# Shaping a nanobody against a peptidoglycan-binding protein

A tryptophan on a helix of the target, a peptidoglycan-binding protein, sits amid the side chains of a nanobody binder. Every structure here is computed rather than measured, and every verdict on binding is a prediction drawn from a modelled interface.

Target sequence: MAGTAVLLGGALATAPAALAAPAADTCRGVSTVGLYCGYDPGTKWAEQGSKGAHVKEIQALINETTVYRKASGKRLSVDGDFGPATKAAVTWFQWYYIGESASDGIVGPQTWKELRYGKR

Starting binder: QVQLVESGGGLVQAGGSLRLSCAASGFTSDDYMMAWYRQAPGKEREWVAAIFFASSFTKYADSVKGRFTISRDNAKNTVYLQMNSLKPEDTAVYYCYVLSSPKYWGQGTQVTVSA

Modelled complex:
Amino acid sequence: MAGTAVLLGGALATAPAALAAPAADTCRGVSTVGLYCGYDPGTKWAEQGSKGAHVKEIQALINETTVYRKASGKRLSVDGDFGPATKAAVTWFQWYYIGESASDGIVGPQTWKELRYGKR
Amino acid sequence: QVQLVESGGGLVQAGGSLRLSCAASGFTSDDYMMAWYRQAPGKEREWVAAIFFASSFTKYADSVKGRFTISRDNAKNTVYLQMNSLKPEDTAVYYCYVLSSPKYWGQGTQVTVSA
């Protein structure tokens, strides 16, 4: 089988400038889910200390579907680890998109509804 | 111990200017958003302006846009609200606010704008 080496996809033959830049997550509307970034279609409770694909989904949603990166000058690591940085970003998201009284840094049903279906 | 201390309030005629300051102490990082809220007698506390910690991003309530400017001096951990073209409807107690865990509110400083 003659394999076409995808030099840009991990081949070692050329300077991989395009391969050196990490790709942004792709998020889209899915009628049964809402906004979806490809990590977890569910709405599992998340808070500081939570780990998993649902945390990756939260992090990607904040990065790609909100003004967080413009407002903060930062991008969350999409590592699935709900640490202090993720808590701060969720708290800001709740303040900005829901309201001050909702900004507890915990992703429960109200915050998931805003992440999935909130207007931006 | 976290403290927020507002200053710069007072009585001013309509069309005048005031500069509010909020000095923050006891915080160990610059990973928080600071804001001004205000509460007029008989009304709910309302947001006025915000400045995000690690960027030049600012946001203003429509009622103050073009008249008020929020800024910060990170070396002094101080946020300012420059209030120009003041109107009687700007009369309120102005509160400094920090969005963190826990959230912090200042004690407030009175601004009174006479006709």
């Amino acid at each position: 089988m003659a394999g076409t080496a995808v030099l840009l996809g991990g081949a070692l033959a050329t300077a991989p400038a395009a391969l050196a830049a990490p790709a942004a997550d792709t998020c889209r509307g899915v009628s049964t889910v809402g906004l979806y970034c490809g990590y977890d279609p569910g709405t599992k409770w998340a808070e500081q200390g939570s780990k998993g694909a649902h945390v990756k989904e939260i992090q990607a949603l904040i990065n790609e579907t909100t003004v967080y990166r413009k407002a903060s000058g930062k991008r969350l690591s999409v590592d699935g680890d709900f640490g202090p940085a993720t808590k701060a970003a969720v708290t800001w998201f709740q303040w900005y998109y829901i309201g001050e009284s909702a900004s507890d840094g915990i992703v429960g049903p109200q915050t998931w509804k805003e992440l999935r279906y909130g207007k931006r | 111990q976290v403290q927020l201390v507002e200053s710069g309030g007072g009585l001013v005629q309509a069309g005048g200017s005031l500069r509010l300051s909020c000095a923050a102490s006891g915080f160990t990082s610059d990973d928080y958003m600071m804001a001004w809220y205000r509460q007029a007698p008989g009304k709910e506390r309302e947001w006025v302006a915000a400045i995000f910690f690690a960027s030049s991003f600012t946001k203003y309530a429509d009622s103050v846009k073009g008249r008020f400017t929020i800024s910060r001096d990170n070396a002094k951990n101080t946020v300012y609200l420059q209030m120009n073209s003041l109107k009687p409807e700007d009369t309120a107690v102005y509160y400094c606010y920090v969005l963190s865990s826990p959230k912090y509110w200042g004690q407030g400083t009175q601004v009174t704008v006479s006709a």

Numbering runs sequentially along each chain, without an antibody scheme. The tryptophan is target W95. Binder M33, W47, A50 and L99 pack around it, and binder Y37 hydrogen-bonds to it. Of the binder's variable loops, CDR1 reaches target K74, CDR2 lies over target A71, and CDR3 meets target E100. Each trial edits the best design so far.

## 1. F57Q and Y97D

Binder F57, in CDR2, rests against target K70, A71 and Y96, while Y97, in CDR3, hydrogen-bonds to target E100. The variant is predicted to bind far more loosely than the starting design. It has no reliable pose, so contacts cannot show which lost ring matters.

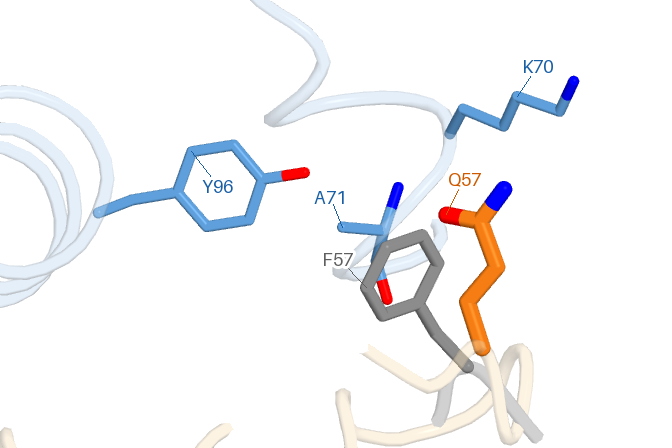
F57Q beside target K70, A71 and Y96, with the old side chain gray, the new one orange and target residues blue. In every panel, a dashed line is a polar contact in that particular model; the description keeps to bonds found in a majority of the models.

## 2. S55T and F57W

In CDR2, S55 hydrogen-bonds to the backbone of target A71, and F57 touches target K70, A71 and Y96. Predicted affinity improves, and both edits carry forward. Threonine keeps the hydrogen bond and adds packing against target A71 and S72, while tryptophan covers A71 and Y96. The extra nonpolar surface may fit this helix better, though neither edit can take the credit alone.

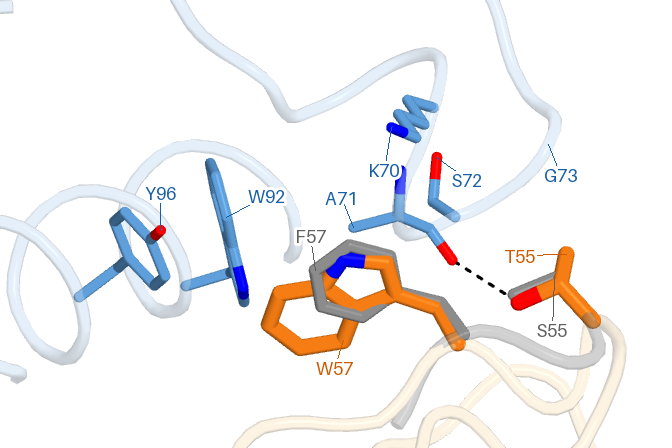
S55T and F57W with target K70, A71, S72 and Y96.

## 3. W57Y and P102N

Binder W57 lies against target A71 and Y96, whereas P102, in CDR3, has no lasting contact. The prediction is a regression from the best design so far. Tyrosine touches target K70 and A71 but leaves Y96, asparagine grazes target K87, and binder K103 loses a hydrogen bond to target S103. This trial alone cannot separate the edits.

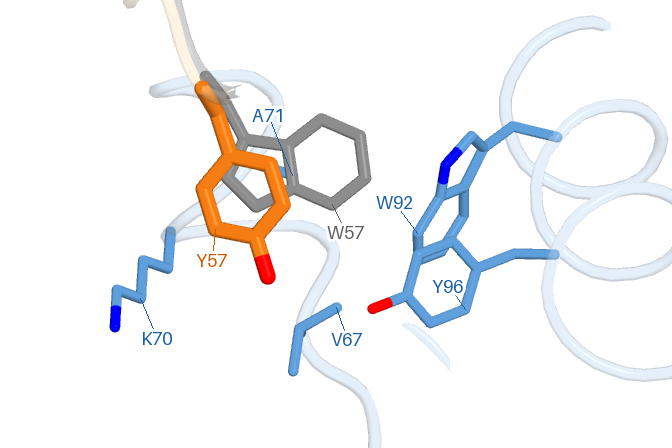
W57Y near target K70, A71 and Y96.

## 4. A50W and T55R

In CDR2, A50 sits against target W95, and T55 contacts target A71 and S72. Binding is expected to be much looser, and no dependable pose emerges. Both replacements are much bulkier, so crowding at either position is plausible.

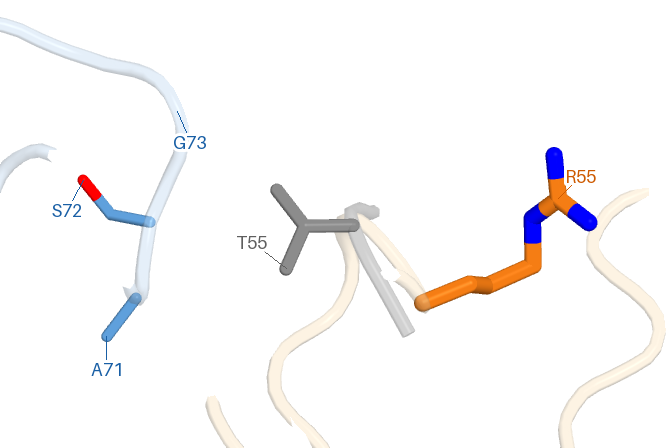
T55R beside target A71, S72 and G73.

## 5. Y97T and S101V

In CDR3, Y97 leans on and hydrogen-bonds to target E100, while S101 brushes target K87 and T91. Predicted affinity falls sharply. Threonine makes no lasting contact, and binder K103 loses hydrogen bonds to target E100 and S103. Valine packs against target T91 and D104, and binder Y37 picks up target E100, but these gains apparently cannot replace the original polar network.

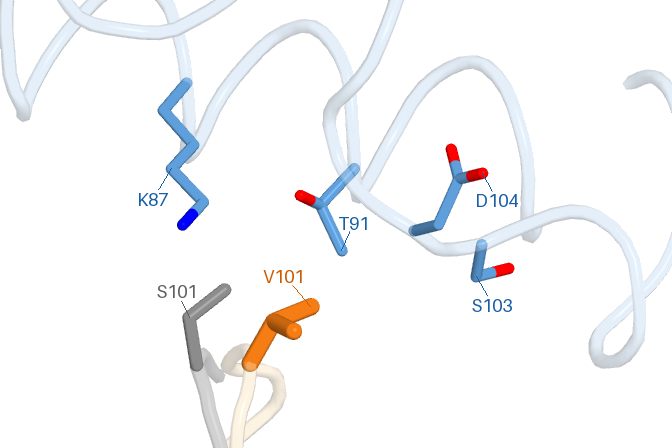
S101V with target K87, T91, S103 and D104.

## 6. M33W and K103S

M33, in CDR1, touches target W95. K103, in CDR3, forms a salt bridge with target E100 and hydrogen bonds with target E100 and S103. The computed result is a large regression, without a trustworthy pose. Tryptophan may crowd target W95, and serine cannot supply lysine's charge or reach. Either could be responsible.

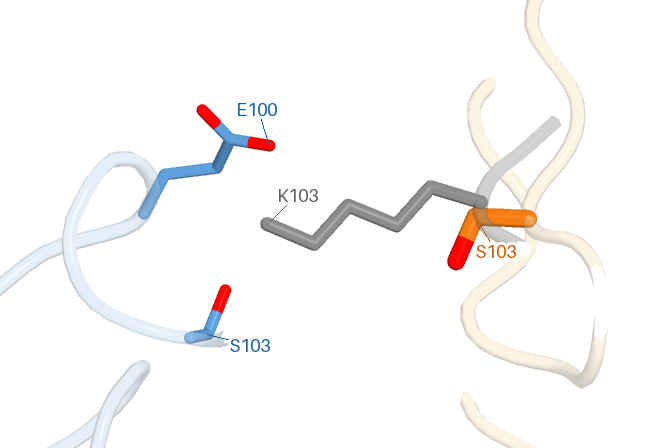
K103S overlaid on the earlier design's pose, with target E100 and S103.

## 7. L99K

L99, in CDR3, nestles against target T91, W92 and W95. The variant is predicted to bind far more loosely than the best design so far. Its placement is uncertain, but a reasonable inference is that this largely nonpolar patch cannot compensate a charged lysine for the water it sheds.

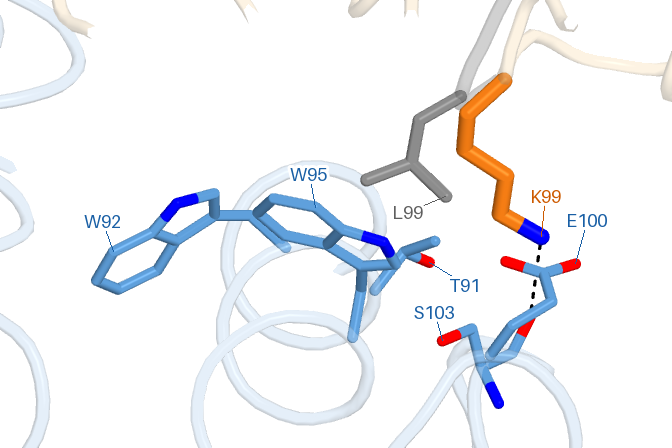
L99K among target T91, W92 and W95.

## 8. P102N

Binder P102 has no persistent partner on the target. With asparagine there, predicted affinity improves, and the edit carries forward. Asparagine only grazes target K87, but neighbouring binder S101 gains packing and a backbone hydrogen bond to that lysine. Removing proline may let the loop settle, despite a lost hydrogen bond from binder K103 to target S103. This also points to W57Y as the liability in trial 3.

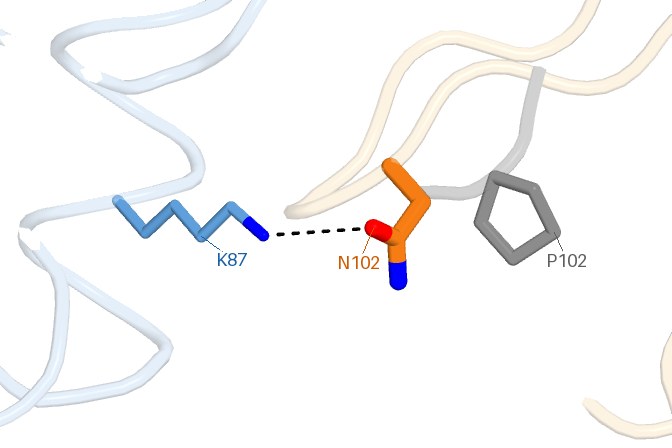
P102N beside target K87.

## 9. M33V and L99T

Binder M33 and L99 both touch target W95, and L99 also meets target T91 and W92. The prediction is a steep regression. Valine still reaches target W95, but threonine merely skims T91, and binder Y97 loses its hydrogen bond to target E100. Lost packing at position 99 is a plausible cause, although M33V may contribute.

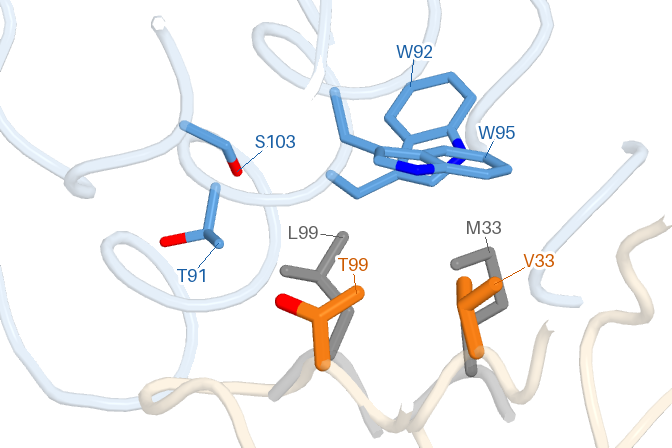
M33V and L99T with target T91, W92 and W95.

## 10. D30E and W57V

D30, in CDR1, forms a salt bridge with target K74, and binder W57 covers target A71 and Y96. Modelled binding is much looser. Glutamate keeps the charge but holds no steady contact, while valine only brushes target K70 and A71. Binder Y97 and S101 also lose hydrogen bonds. Altered reach at either edited position could explain the decline.

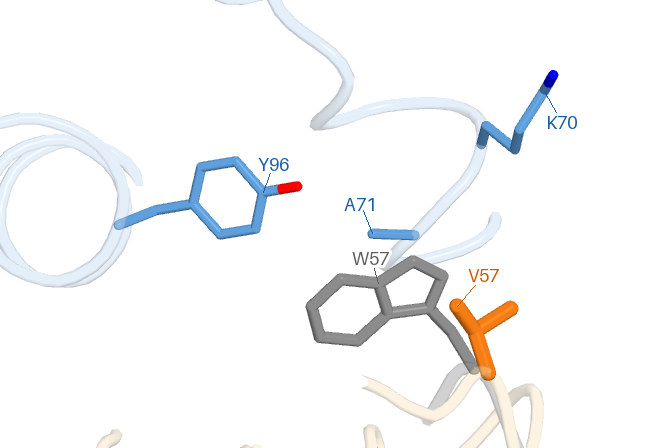
W57V near target K70, A71 and Y96.

## 11. A54S

A54, in CDR2, lightly touches target S72. Predicted affinity is essentially unchanged, so alanine stays. Serine adds a hydrogen bond to the backbone of target S72, while the one between binder S101 and target K87 disappears. These may cancel, or the new bond may simply replace one with water.

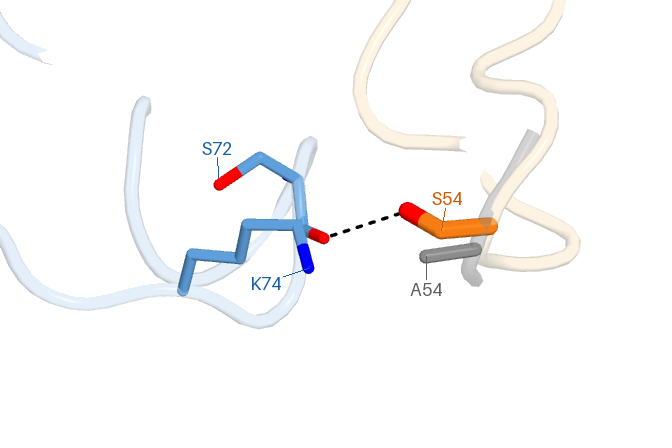
A54S beside target S72 and K74.

## 12. S101L

Binder S101 packs against target K87 and A88, with a backbone hydrogen bond to K87. The modelled outcome is a step back. Leucine extends the packing to target P84, but the hydrogen bond is gone. Its bulk may keep the loop from seating well.

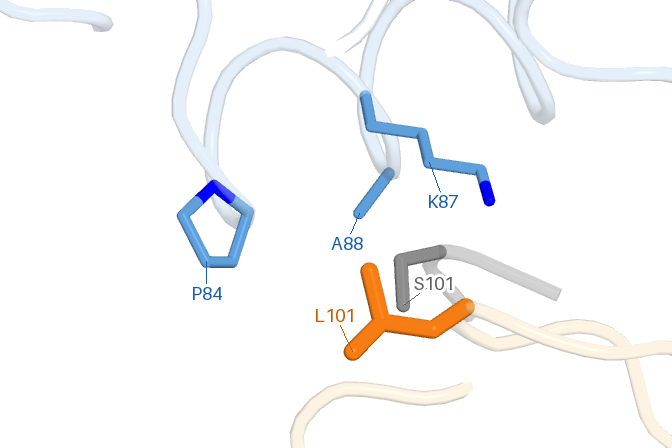
S101L with target P84, K87 and A88.

## 13. L99F and N102D

Binder L99 contacts target T91, W92 and W95, and binder N102 grazes target K87. The variant is expected to bind far more loosely. Both new residues keep those partners. Elsewhere, binder D30 loses its salt bridge to target K74, and binder K103 trades a hydrogen bond to the target E100 backbone for one to S103. The larger ring or the new charge may shift the binder.

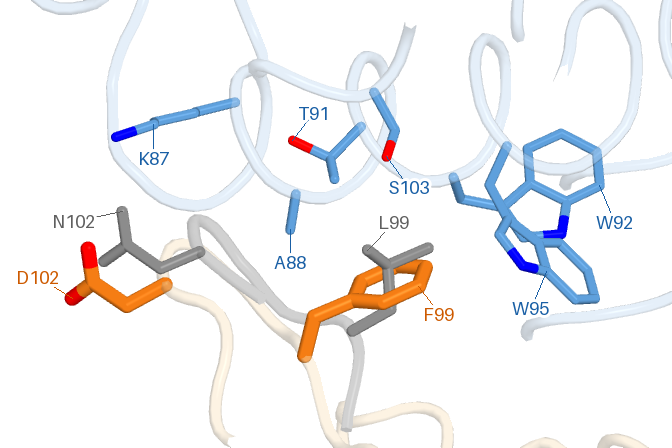
L99F and N102D with target K87, T91, W92 and W95.

## 14. W57Y and S100D

Binder W57 rests on target A71 and Y96, while S100, in CDR3, skims target A88 and T91. Predicted affinity drops steeply. Tyrosine hydrogen-bonds to target Y96 and packs against K70 and A71, while aspartate gains nothing. Binder D30 loses its salt bridge, and binder S101 loses its hold on target K87. These losses seem to outweigh the new bond, with each edit's share unclear.

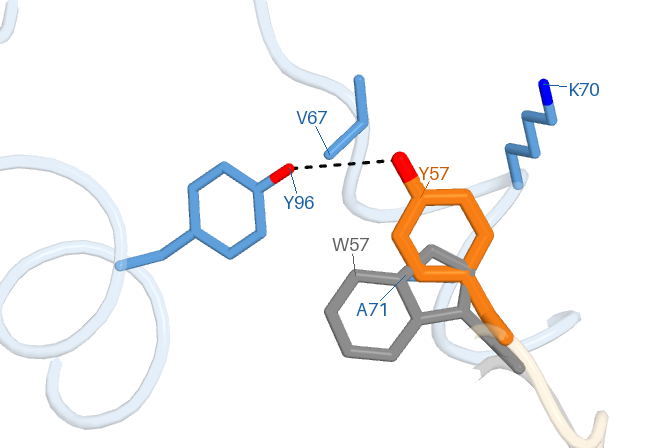
W57Y beside target V67, K70, A71 and Y96.

## 15. Y97R

Binder Y97 lies against target W95 and E100 and hydrogen-bonds to the latter. The prediction is a major regression. Arginine forms a salt bridge with target E100, but binder K103 loses its own, suggesting that the two compete. Packing also suffers, as position 97 leaves target W95 and binder L99 leaves target W92.

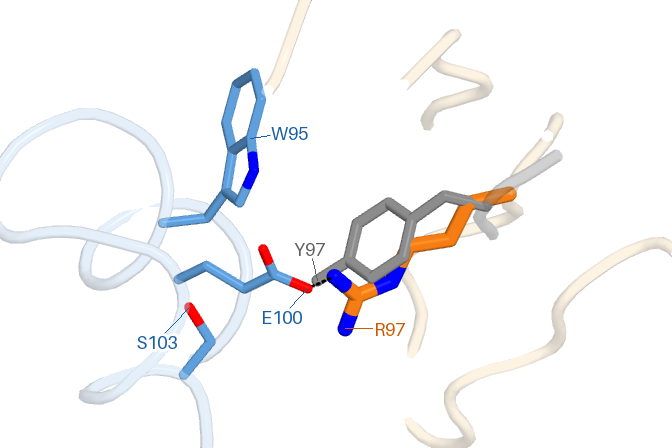
Y97R with target W95, E100 and S103.

## 16. L99A

Binder L99 spans target T91, W92 and W95. With alanine, binding is predicted to be far looser. The short side chain scarcely reaches target T91 and misses both tryptophans. Binder W57 also slips off target Y96, and binder Y97 loses its hydrogen bond. Leucine appears to fill a space that steadies the wider interface.

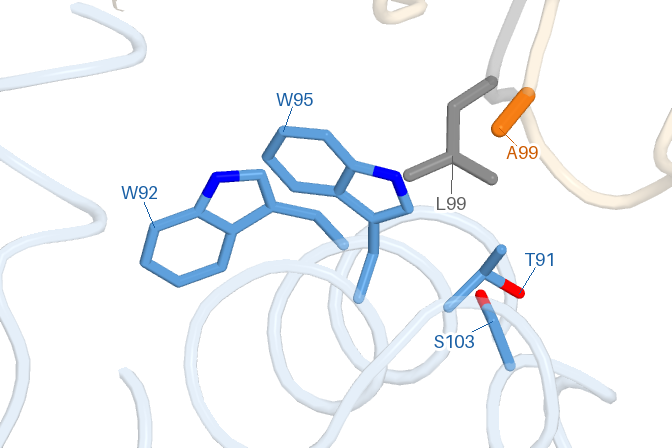
L99A among target T91, W92 and W95.

## 17. Y97N

Binder Y97 supplies packing against target W95 and a hydrogen bond to target E100. Computed affinity is greatly reduced, and the binder cannot be placed with confidence. Asparagine can donate a hydrogen bond, but is probably too short to do tyrosine's job.

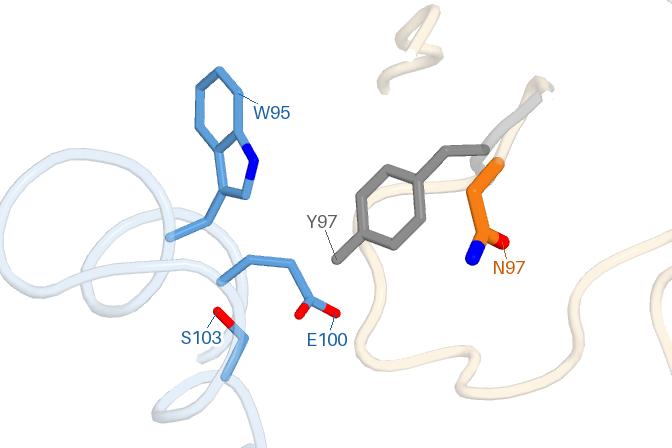
Y97N overlaid on the earlier design's pose, with target W95, E100 and S103.

## 18. F52V and Y97W

F52, in CDR2, contacts target A71, S72 and W92, while binder Y97 meets target W95 and E100. The modelled result is a large step back. Valine only brushes target A71 and S72. Tryptophan keeps tyrosine's packing without its hydrogen bond. CDR1 also loses contacts with target K74, and binder L99 leaves target W95. Either edit could unsettle the fit.

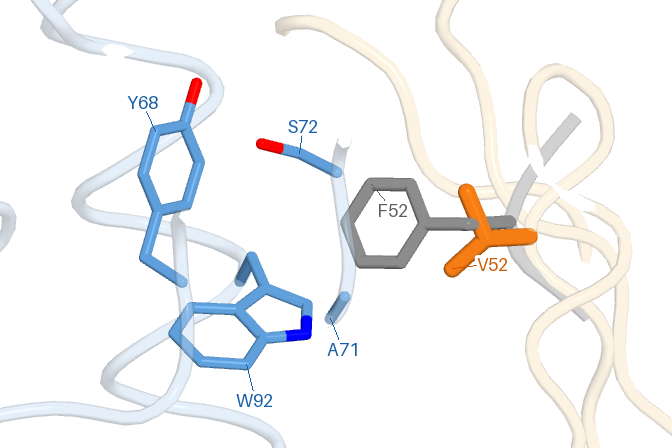
F52V near target Y68, A71, S72 and W92.

## 19. S56G and S101A

S56, in CDR2, has no lasting contact, while binder S101 touches target K87 and A88 and makes a backbone hydrogen bond to K87. The variant is predicted to bind more tightly than the best design so far, and both edits are kept. Alanine packs against target K87, and binder F52 gains target Y68. Glycine might let CDR2 adjust, but the contacts neither clearly explain the gain nor assign it to one edit.

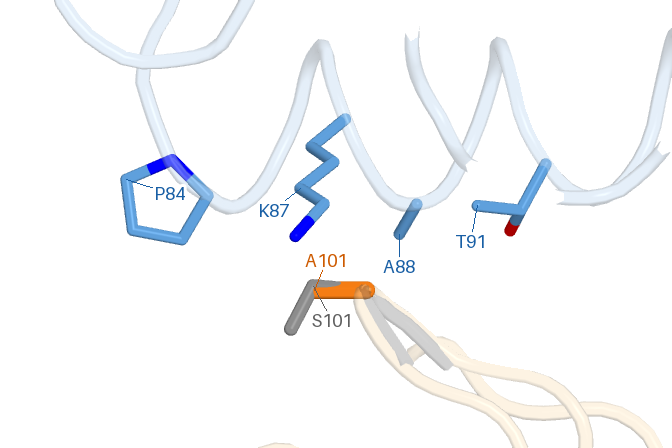
S101A with target P84, K87, A88 and T91.

## What this target wants

The best design overall comes from trial 19 and carries S55T, S56G, F57W, S101A and P102N. It is predicted to bind far better than the starting design, with a confidently modelled interface.

Final binder: QVQLVESGGGLVQAGGSLRLSCAASGFTSDDYMMAWYRQAPGKEREWVAAIFFATGWTKYADSVKGRFTISRDNAKNTVYLQMNSLKPEDTAVYYCYVLSANKYWGQGTQVTVSA

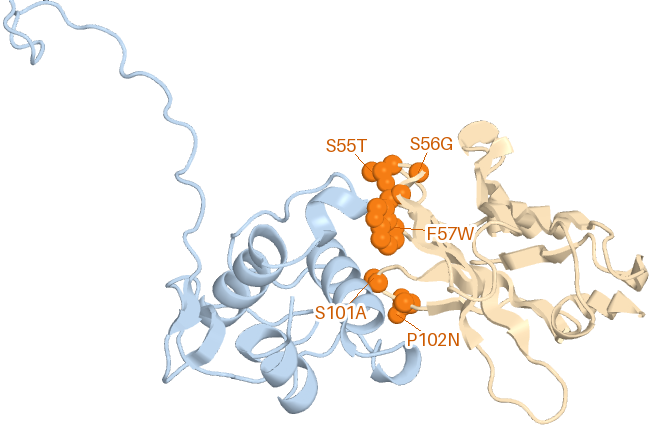
The whole final complex, with the target pale blue, the binder pale orange and side chains that differ from the start as orange spheres.

The predictions favor a snug nonpolar surround for target W95, built from binder M33, W47, A50 and L99, with a hydrogen bond from Y37. Position 99 appears to need leucine's size and nonpolar character, since both alanine and lysine are costly on their own. At target E100, the predictions favor tyrosine at binder position 97 for packing and hydrogen bonding, alongside lysine at 103 for the salt bridge.

Around target A71, the favored binder has aromatic F52 and W57, a compact hydrogen-bonding T55 and glycine at 56. It offers small A101 and neutral, polar N102 to target K87, and D30 to target K74. Several of these preferences rest only on paired edits.

The predictions argue against shrinking the aromatic contacts, adding bulk beside target W95 or at binder position 101, and introducing charges into CDR3. A new hydrogen bond or salt bridge brings little predicted benefit when the surrounding contacts give way.